Mutating a nanobody against 2-C-methyl-D-erythritol 4-phosphate cytidylyltransferase

The target is 2-C-methyl-D-erythritol 4-phosphate cytidylyltransferase from Prochlorococcus marinus: MHFLIPAAGSGSRMKAGKNKLLIDLEGESLIYWTLKSVFSASSTNWVGIIGQPKDKELLLNSAKNFAHKVHWINGGDTRQESVFNGLKALPKDAEKVLIHDGARCLINPELIDQCANQLDQNEAVILATKVTDTIKIVDNEGFIKETPDRNYLWAAQTPQGFLVDRLKKAHTMAIDKNWKVTDDASLFEMLNWKVKIIEGTYSNIKITSPIDLKIAKLFVKNSTPS

The starting binder is a nanobody, numbered sequentially along its chain: QVQLVESGGGLVQAGGSLRLSCAASGFTVSGRSSGWYRQAPGKQRELVAAIASGGLPAYADFVKGRFTISRGNAKNTVYLQMNSLSVEDTAVYYCATDPEAEGGELAEEYWGQGTQVTVSS

A model of the two together, with the target as the first chain:
Amino acid sequence: MHFLIPAAGSGSRMKAGKNKLLIDLEGESLIYWTLKSVFSASSTNWVGIIGQPKDKELLLNSAKNFAHKVHWINGGDTRQESVFNGLKALPKDAEKVLIHDGARCLINPELIDQCANQLDQNEAVILATKVTDTIKIVDNEGFIKETPDRNYLWAAQTPQGFLVDRLKKAHTMAIDKNWKVTDDASLFEMLNWKVKIIEGTYSNIKITSPIDLKIAKLFVKNSTPS
Amino acid sequence: QVQLVESGGGLVQAGGSLRLSCAASGFTVSGRSSGWYRQAPGKQRELVAAIASGGLPAYADFVKGRFTISRGNAKNTVYLQMNSLSVEDTAVYYCATDPEAEGGELAEEYWGQGTQVTVSS
């Protein structure tokens, strides 16, 4: 299984002024913890980190012992462009790829392997969790329009897994049609291609805020001394 | 305008229970991470419990299963159920919620003014 880890984002939500994947979590960077989980999965054969050139040295240094096992890929202006750059940089014999957010450092390696296994019979899979909050659809003026039935609502996570040839085709068509998406599964949906959900865990949080970092700290600290 | 208002504090005997509420206005708590903190006199403010944007709760070690954080999205409120209270739990309790990122800049968490919890022996 080949992995791509988009890492081109800034730390704007964290007020760090630097790539948030470099932020310390219990003595190691966020990206270090993510790589530890990714390399703990039995299906992992190849890992690419997609980042901005200015972050390369810092991200690879903070990856420590994993730095010699990863491939660096220069990112684009958006996550969508960065992923496409990563797809073009995959080895020619790559058939399946997992796309995983670097800020999801608590991912369970067993769920990574489940995603990989499901690509034997599916062209695309994602982790997702059932929505627990009541969701409101709101207009541009801030008034509530409707409340969807949450029994049919899922919150998307990563990894998101794809057949390489299909995902490359989806990205190429997205460029031709000027489609903008926030995740890769959306490209399959816009093409009416099927995407299978694998139920993830609520502990697979994406660190986007200071409170998220404090939550991640508690989980890492409590699990270390067991 | 953005505001967090804590309530539910007060005087309680050791072994008793309190339910703290943090009502938000000017923004929604749904889809945001929130936390309860406490500060005893002469001590630093410390995290008691947090709930991630997706609903995952986390607790400081000293909680030891006595407290439960939850989010009531219909009332735009974050709760802290506090059971088996002891004198060491006496503090001002503060609610915080992370802002949604806007324009690439992250401000500090929104904070309430706090509610006093006093546990008598």

All structures and binding effects here are computed estimates that experiments would have to confirm.

The first step mutates the binder's leucine 106 to tyrosine in the CDR3 loop, after which the predicted affinity is about the same. Leu106 rests against the target's Pro210, whereas Tyr106 lies against the target's Lys15, and a salt bridge from the binder's Glu109 to the target's Lys214 disappears. The exchange brings no clear advantage, so the starting binder remains the parent sequence, the best design so far and the basis for the next step.

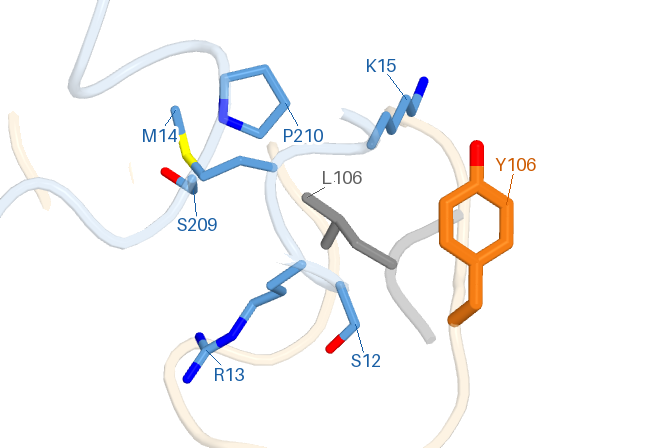
Leucine 106 to tyrosine, with the old side chain in gray, the new one in orange and target residues, including Lys15 and Pro210, in blue. Here and below, any dashes link polar atoms that lie close in one sampled model; the text follows the consensus of the predictions, so the two can differ.

Serine 33 to histidine, applied to CDR1, yields a far looser predicted binder. Ser33 sits against the target's Ile211 and hydrogen bonds to Asp212 in the same helix. The histidine cannot be placed reliably, so its contacts are unknown, but the ring may be too large for a spot that suits a small hydroxyl. Serine stays.

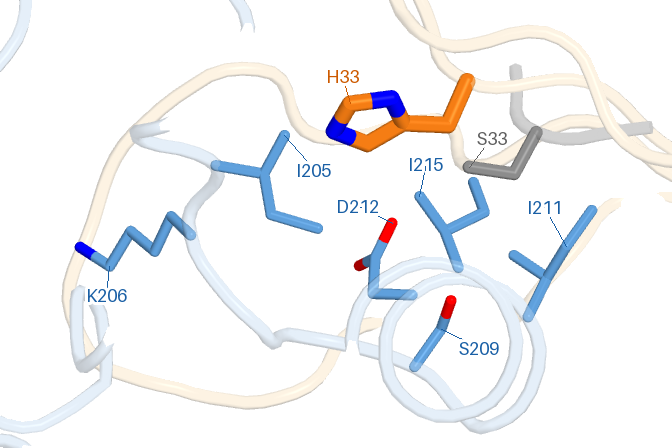
Serine 33 to histidine, near the target's Ile211, Asp212 and Ile215.

For glutamate 109 to leucine in CDR3, the computed verdict is improved binding. Glu109 touches the target's Ile211 and pairs with its Lys214, while Leu109 gives up that salt bridge and covers both Pro210 and Ile211. Hydrogen bonds also vanish between the binder's Tyr37 and the target's Lys214, and from the binder's Asp98 to the target's Ser209 and Ile211 backbone. A nonpolar side chain on this nonpolar patch apparently outweighs those losses, and Leu109 enters the parent sequence.

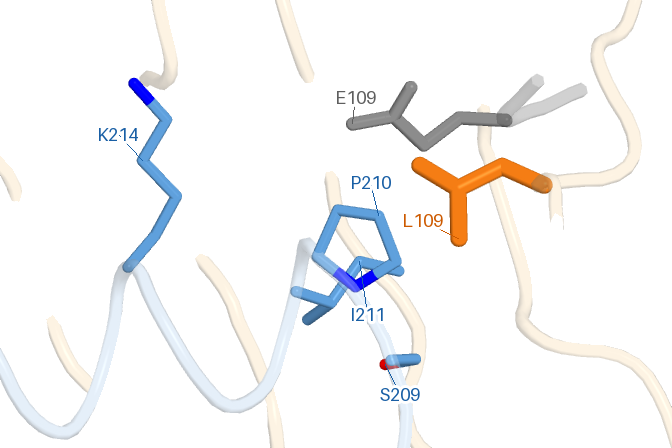
Glutamate 109 to leucine, beside the target's Pro210, Ile211 and Lys214.

Given aspartate 98 to serine, also in CDR3, binding is expected to improve. Asp98 contacts the target's Ser209 but holds its negative charge close to that of the target's Asp212. Ser98 only grazes the target's Ser209 and Ile211, so the benefit probably comes from relieving repulsion. This mutation is carried forward too.

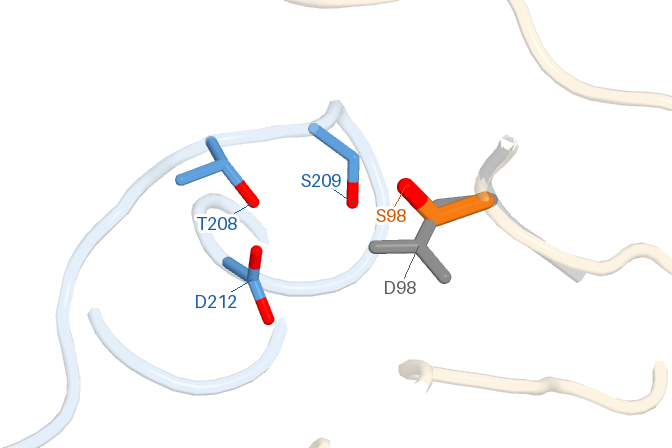
Aspartate 98 to serine, with the target's Thr208, Ser209 and Asp212.

Proline 99 to glycine likely makes the nanobody a tighter binder than the parent sequence, according to the prediction. Neither residue has a lasting contact with the target, but farther along CDR3, Ala107 now settles against the target's Ser209. Proline restricts the backbone and glycine frees it, which may let the loop fit better. Gly99 is kept.

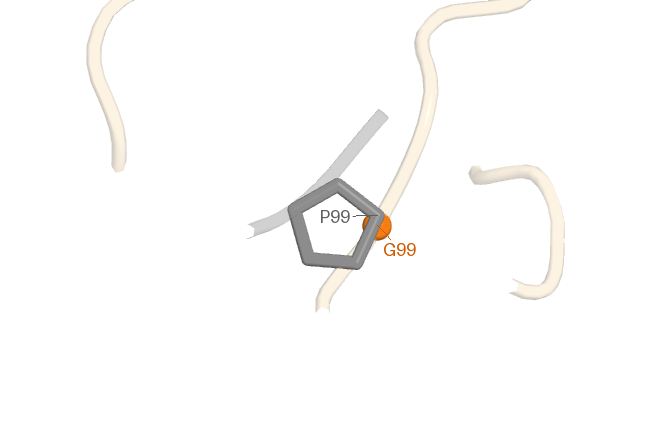
Proline 99 to glycine, with no target residue near enough to show.

Serine 33 to histidine, now tried on the updated parent sequence, is expected to weaken binding greatly. Ser33 still meets the target's Ile211 and hydrogen bonds to its Asp212, and the histidine's position is again uncertain. The changes in CDR3 do not seem to have made this site more tolerant, and the mutation is dropped.

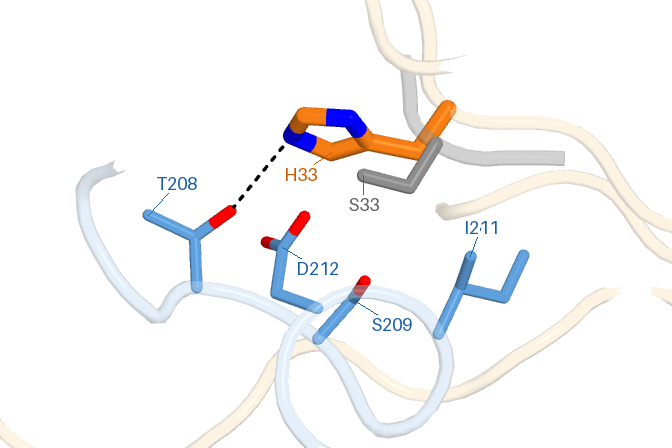
Serine 33 to histidine, near the target's Thr208, Ser209, Ile211 and Asp212.

After glutamate 100 to valine in CDR3, the modelled affinity is essentially unchanged. Neither side chain engages the target consistently. Nearby, the binder's Glu105 loses its hold on the target's Gly17, including a hydrogen bond to the backbone, and leans on Lys18 instead. These shifts may offset each other, and Glu100 stays.

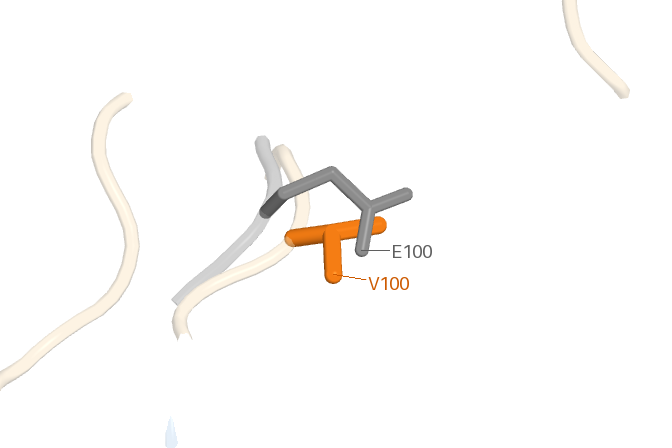
Glutamate 100 to valine, with no target residue close enough to appear.

Glutamate 108 to proline, in the same loop, yields a binder predicted to match the parent sequence. The position has no stable contact with the target before or after, which may be why losing a charge and stiffening the backbone matter so little. The proline is not adopted.

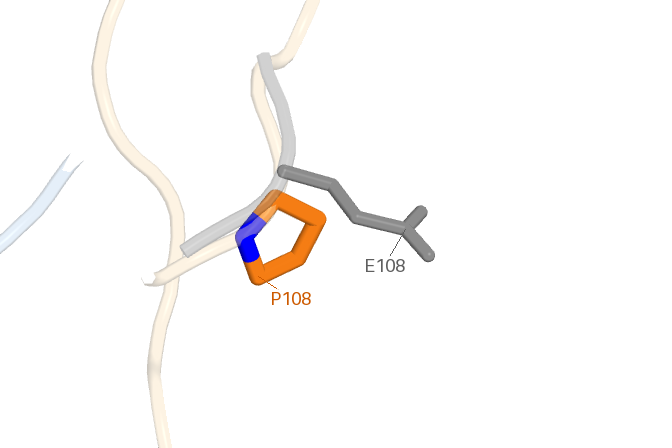
Glutamate 108 to proline, too far from the target for any of its residues to be drawn.

With alanine 52 to serine in CDR2, predicted binding holds steady. Ala52 brushes the target's Ile205, Asp212 and Ile215, and Ser52 keeps light contact with the isoleucines. The binder's Ser98 gains a hydrogen bond to the target's Ser209, without evident benefit. There seems to be room for a hydroxyl here, but the parent sequence keeps alanine.

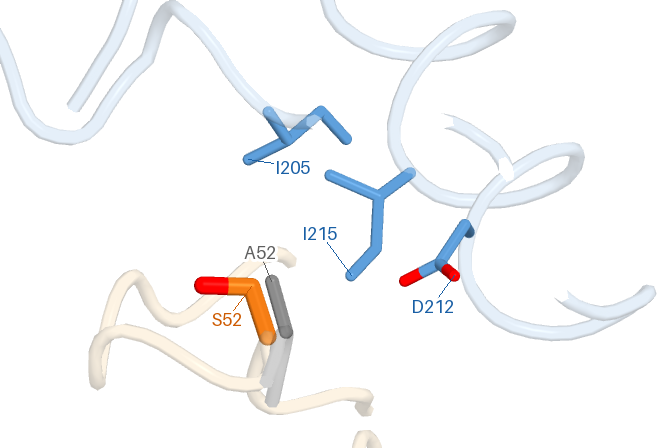
Alanine 52 to serine, beside the target's Ile205, Asp212 and Ile215.

Given serine 30 to asparagine in CDR1, the expectation is for roughly unaltered binding. Both residues only skim Asp133 and Ile135 in a target loop. One polar side chain appears to serve as well as the other at such a marginal contact, and Ser30 remains.

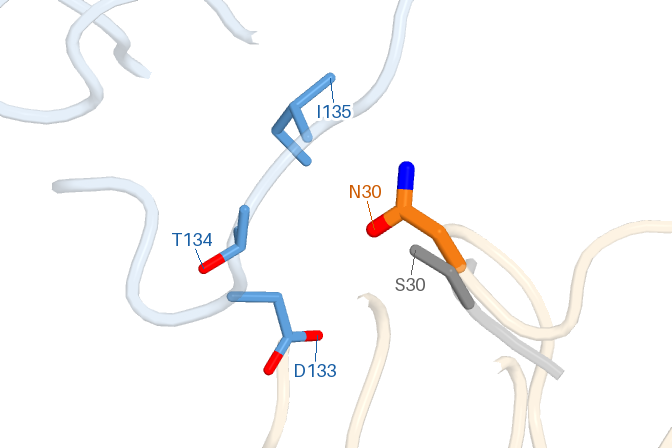
Serine 30 to asparagine, near the target's Asp133, Thr134 and Ile135.

Serine 33 to lysine is predicted to make the nanobody a far looser binder. Lys33 forms a salt bridge with the target's Asp212 and hydrogen bonds to its Thr208 and the backbone of its Lys206, while the binder's Leu106 picks up the target's Leu213. These favorable-looking contacts do not explain the result. Serine's contact with the target's Ile211 is gone, however, and together with the histidine steps this suggests that the site needs a small residue. Lysine is discarded.

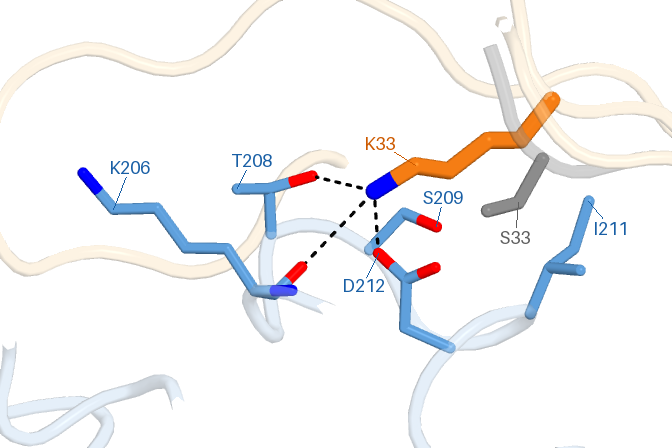
Serine 33 to lysine, among the target's Lys206, Thr208, Ile211 and Asp212.

Alanine 52 to phenylalanine is expected to weaken binding sharply. Where alanine makes only glancing contact, the ring presses against the target's Ile205 and Ile215. That pairing is chemically reasonable, but since alanine and serine are both tolerated, the likely problem is too much bulk for the space. Ala52 stays.

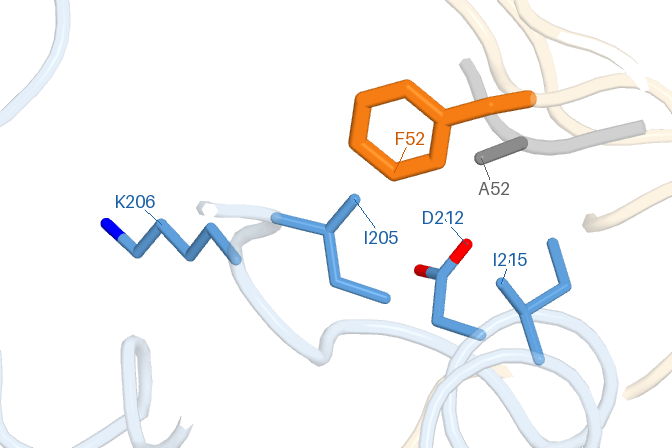
Alanine 52 to phenylalanine, with the target's Ile205, Lys206, Asp212 and Ile215.

After threonine 97 to serine, at the start of CDR3, the computed affinity is about the same. Either residue only just reaches the target's Ile211, so threonine's extra methyl group seems to contribute little. The parent sequence is unchanged.

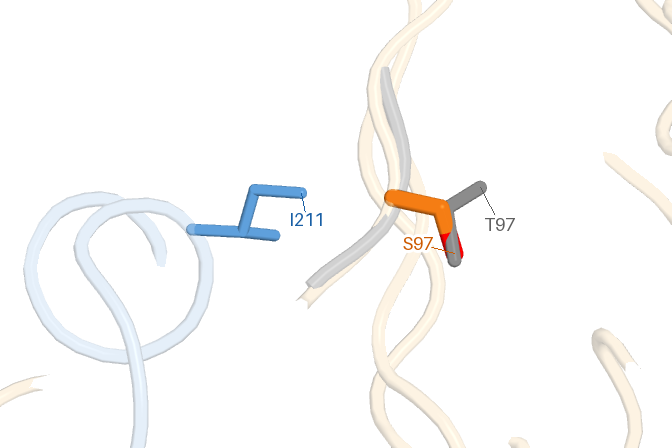
Threonine 97 to serine, next to the target's Ile211.

Isoleucine 51 to valine, applied to CDR2, yields a binder modelled as equivalent to the parent sequence. Both side chains are branched and nonpolar, and both have only faint contact with the target's Ile215. This conservative trim probably leaves the interface much as it is, and it is not carried forward.

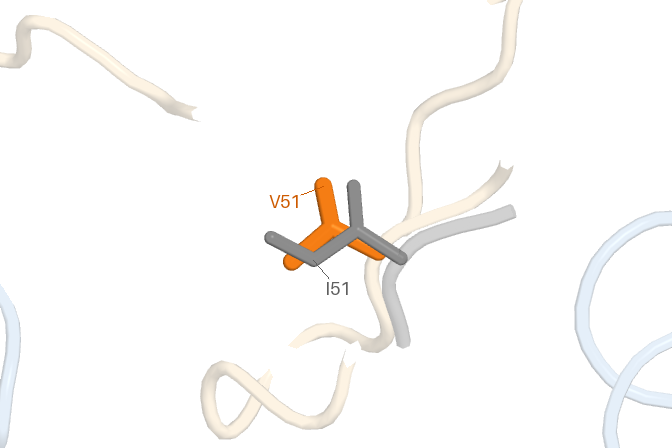
Isoleucine 51 to valine, with no target residue close enough to be drawn.

For alanine 107 to serine in CDR3, the predicted verdict is no real change in binding. The backbone hydrogen bond between this position and the target's Thr208 survives. Serine adds another hydrogen bond to that residue's backbone but loses alanine's contact with the target's Ser209. It looks like an even trade, and Ala107 is retained.

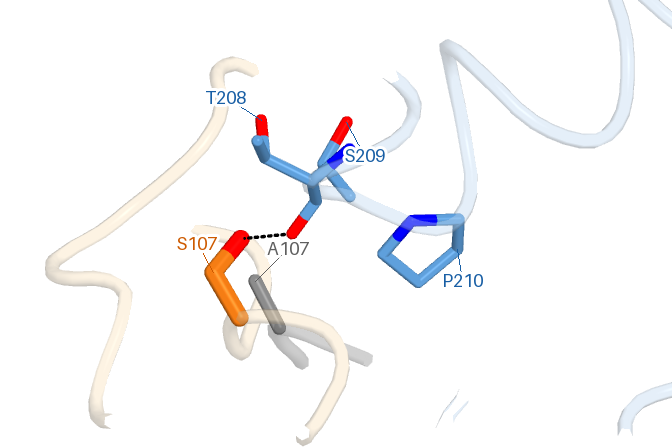
Alanine 107 to serine, alongside the target's Thr208, Ser209 and Pro210.

Given leucine 56 to serine in CDR2, the prediction is diminished binding. Leu56 spans the target's Tyr202, Ser203 and Phe219, whereas Ser56 reaches only Tyr202. A short polar side chain presumably cannot cover this largely aromatic surface as leucine does, so leucine stays.

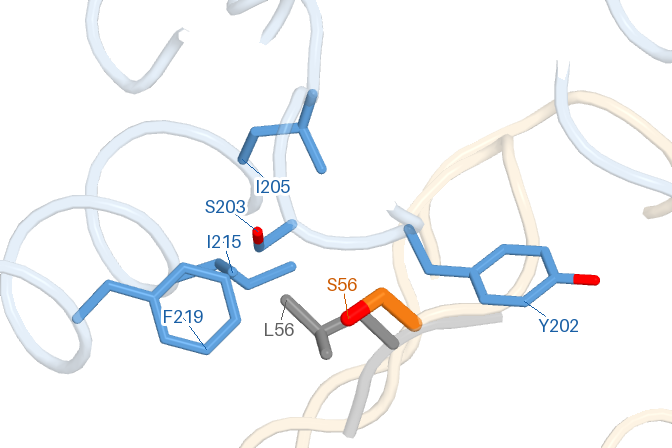
Leucine 56 to serine, near the target's Tyr202, Ser203 and Phe219.

Alanine 58 to phenylalanine, also in CDR2, makes for a looser predicted binder than the parent sequence. Ala58 rests on the target's Ile215, and Phe58 extends to Phe219 as well. Contacts shift elsewhere too: the binder's Gly54 gains a hydrogen bond from its backbone to the target's Thr132, Glu105 moves from the target's Gly17 to Lys18, and Leu106 trades the target's Lys20 for Leu213. The ring may nudge the whole nanobody into a poorer fit, and it is not kept.

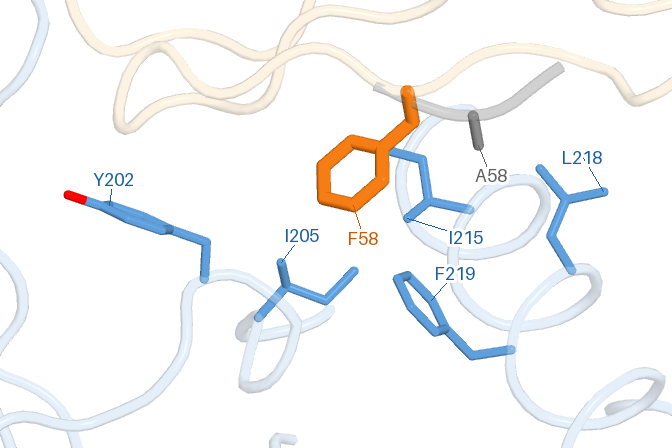
Alanine 58 to phenylalanine, beside the target's Ile215, Leu218 and Phe219.

The best design overall combines glutamate 109 to leucine, aspartate 98 to serine and proline 99 to glycine. It is predicted to bind far better than the start, with a confidently modelled interface.

Its sequence is: QVQLVESGGGLVQAGGSLRLSCAASGFTVSGRSSGWYRQAPGKQRELVAAIASGGLPAYADFVKGRFTISRGNAKNTVYLQMNSLSVEDTAVYYCATSGEAEGGELAELYWGQGTQVTVSS

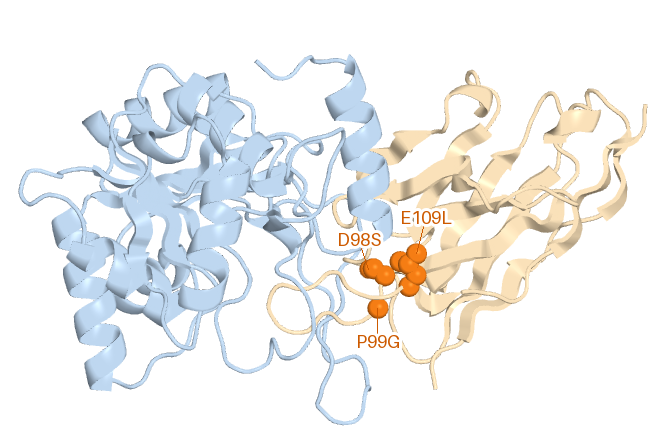
The whole final complex, with the target in pale blue, the binder in pale orange and the side chains that differ from the start as orange spheres.

Against this target, the predictions favor a binder that lays nonpolar side chains along the helical stretch from Pro210 to Phe219. The binder's Leu109 covers the target's Pro210 and Ile211, Ala50 and Ala58 meet its Ile215, and Leu56 lies across its Tyr202, Ser203 and Phe219. Around the target's Asp212, they favor small, uncharged binder residues, with Ser33 supplying a hydrogen bond and Ser98 avoiding a like charge. Glycine is preferred to proline at binder position 99, perhaps for its flexibility.

Other modelled contacts complete the interface. In CDR3, Gly104 and Ala107 pair backbone to backbone with the target's Lys20 and Thr208, Glu105 holds its Gly17, and Leu106 nestles among its Lys20, Ile23 and Thr208 to Pro210. In the framework, Leu47 touches the target's Lys214, and Arg71 and Asn73 engage its Asp133, though no step tests these framework residues.

The predictions argue against large side chains at binder positions 33, 52 and 58, a negative charge at 98, and a short polar residue at 56. At the sites that appear cramped, they favor a small residue even when a larger one makes more contacts.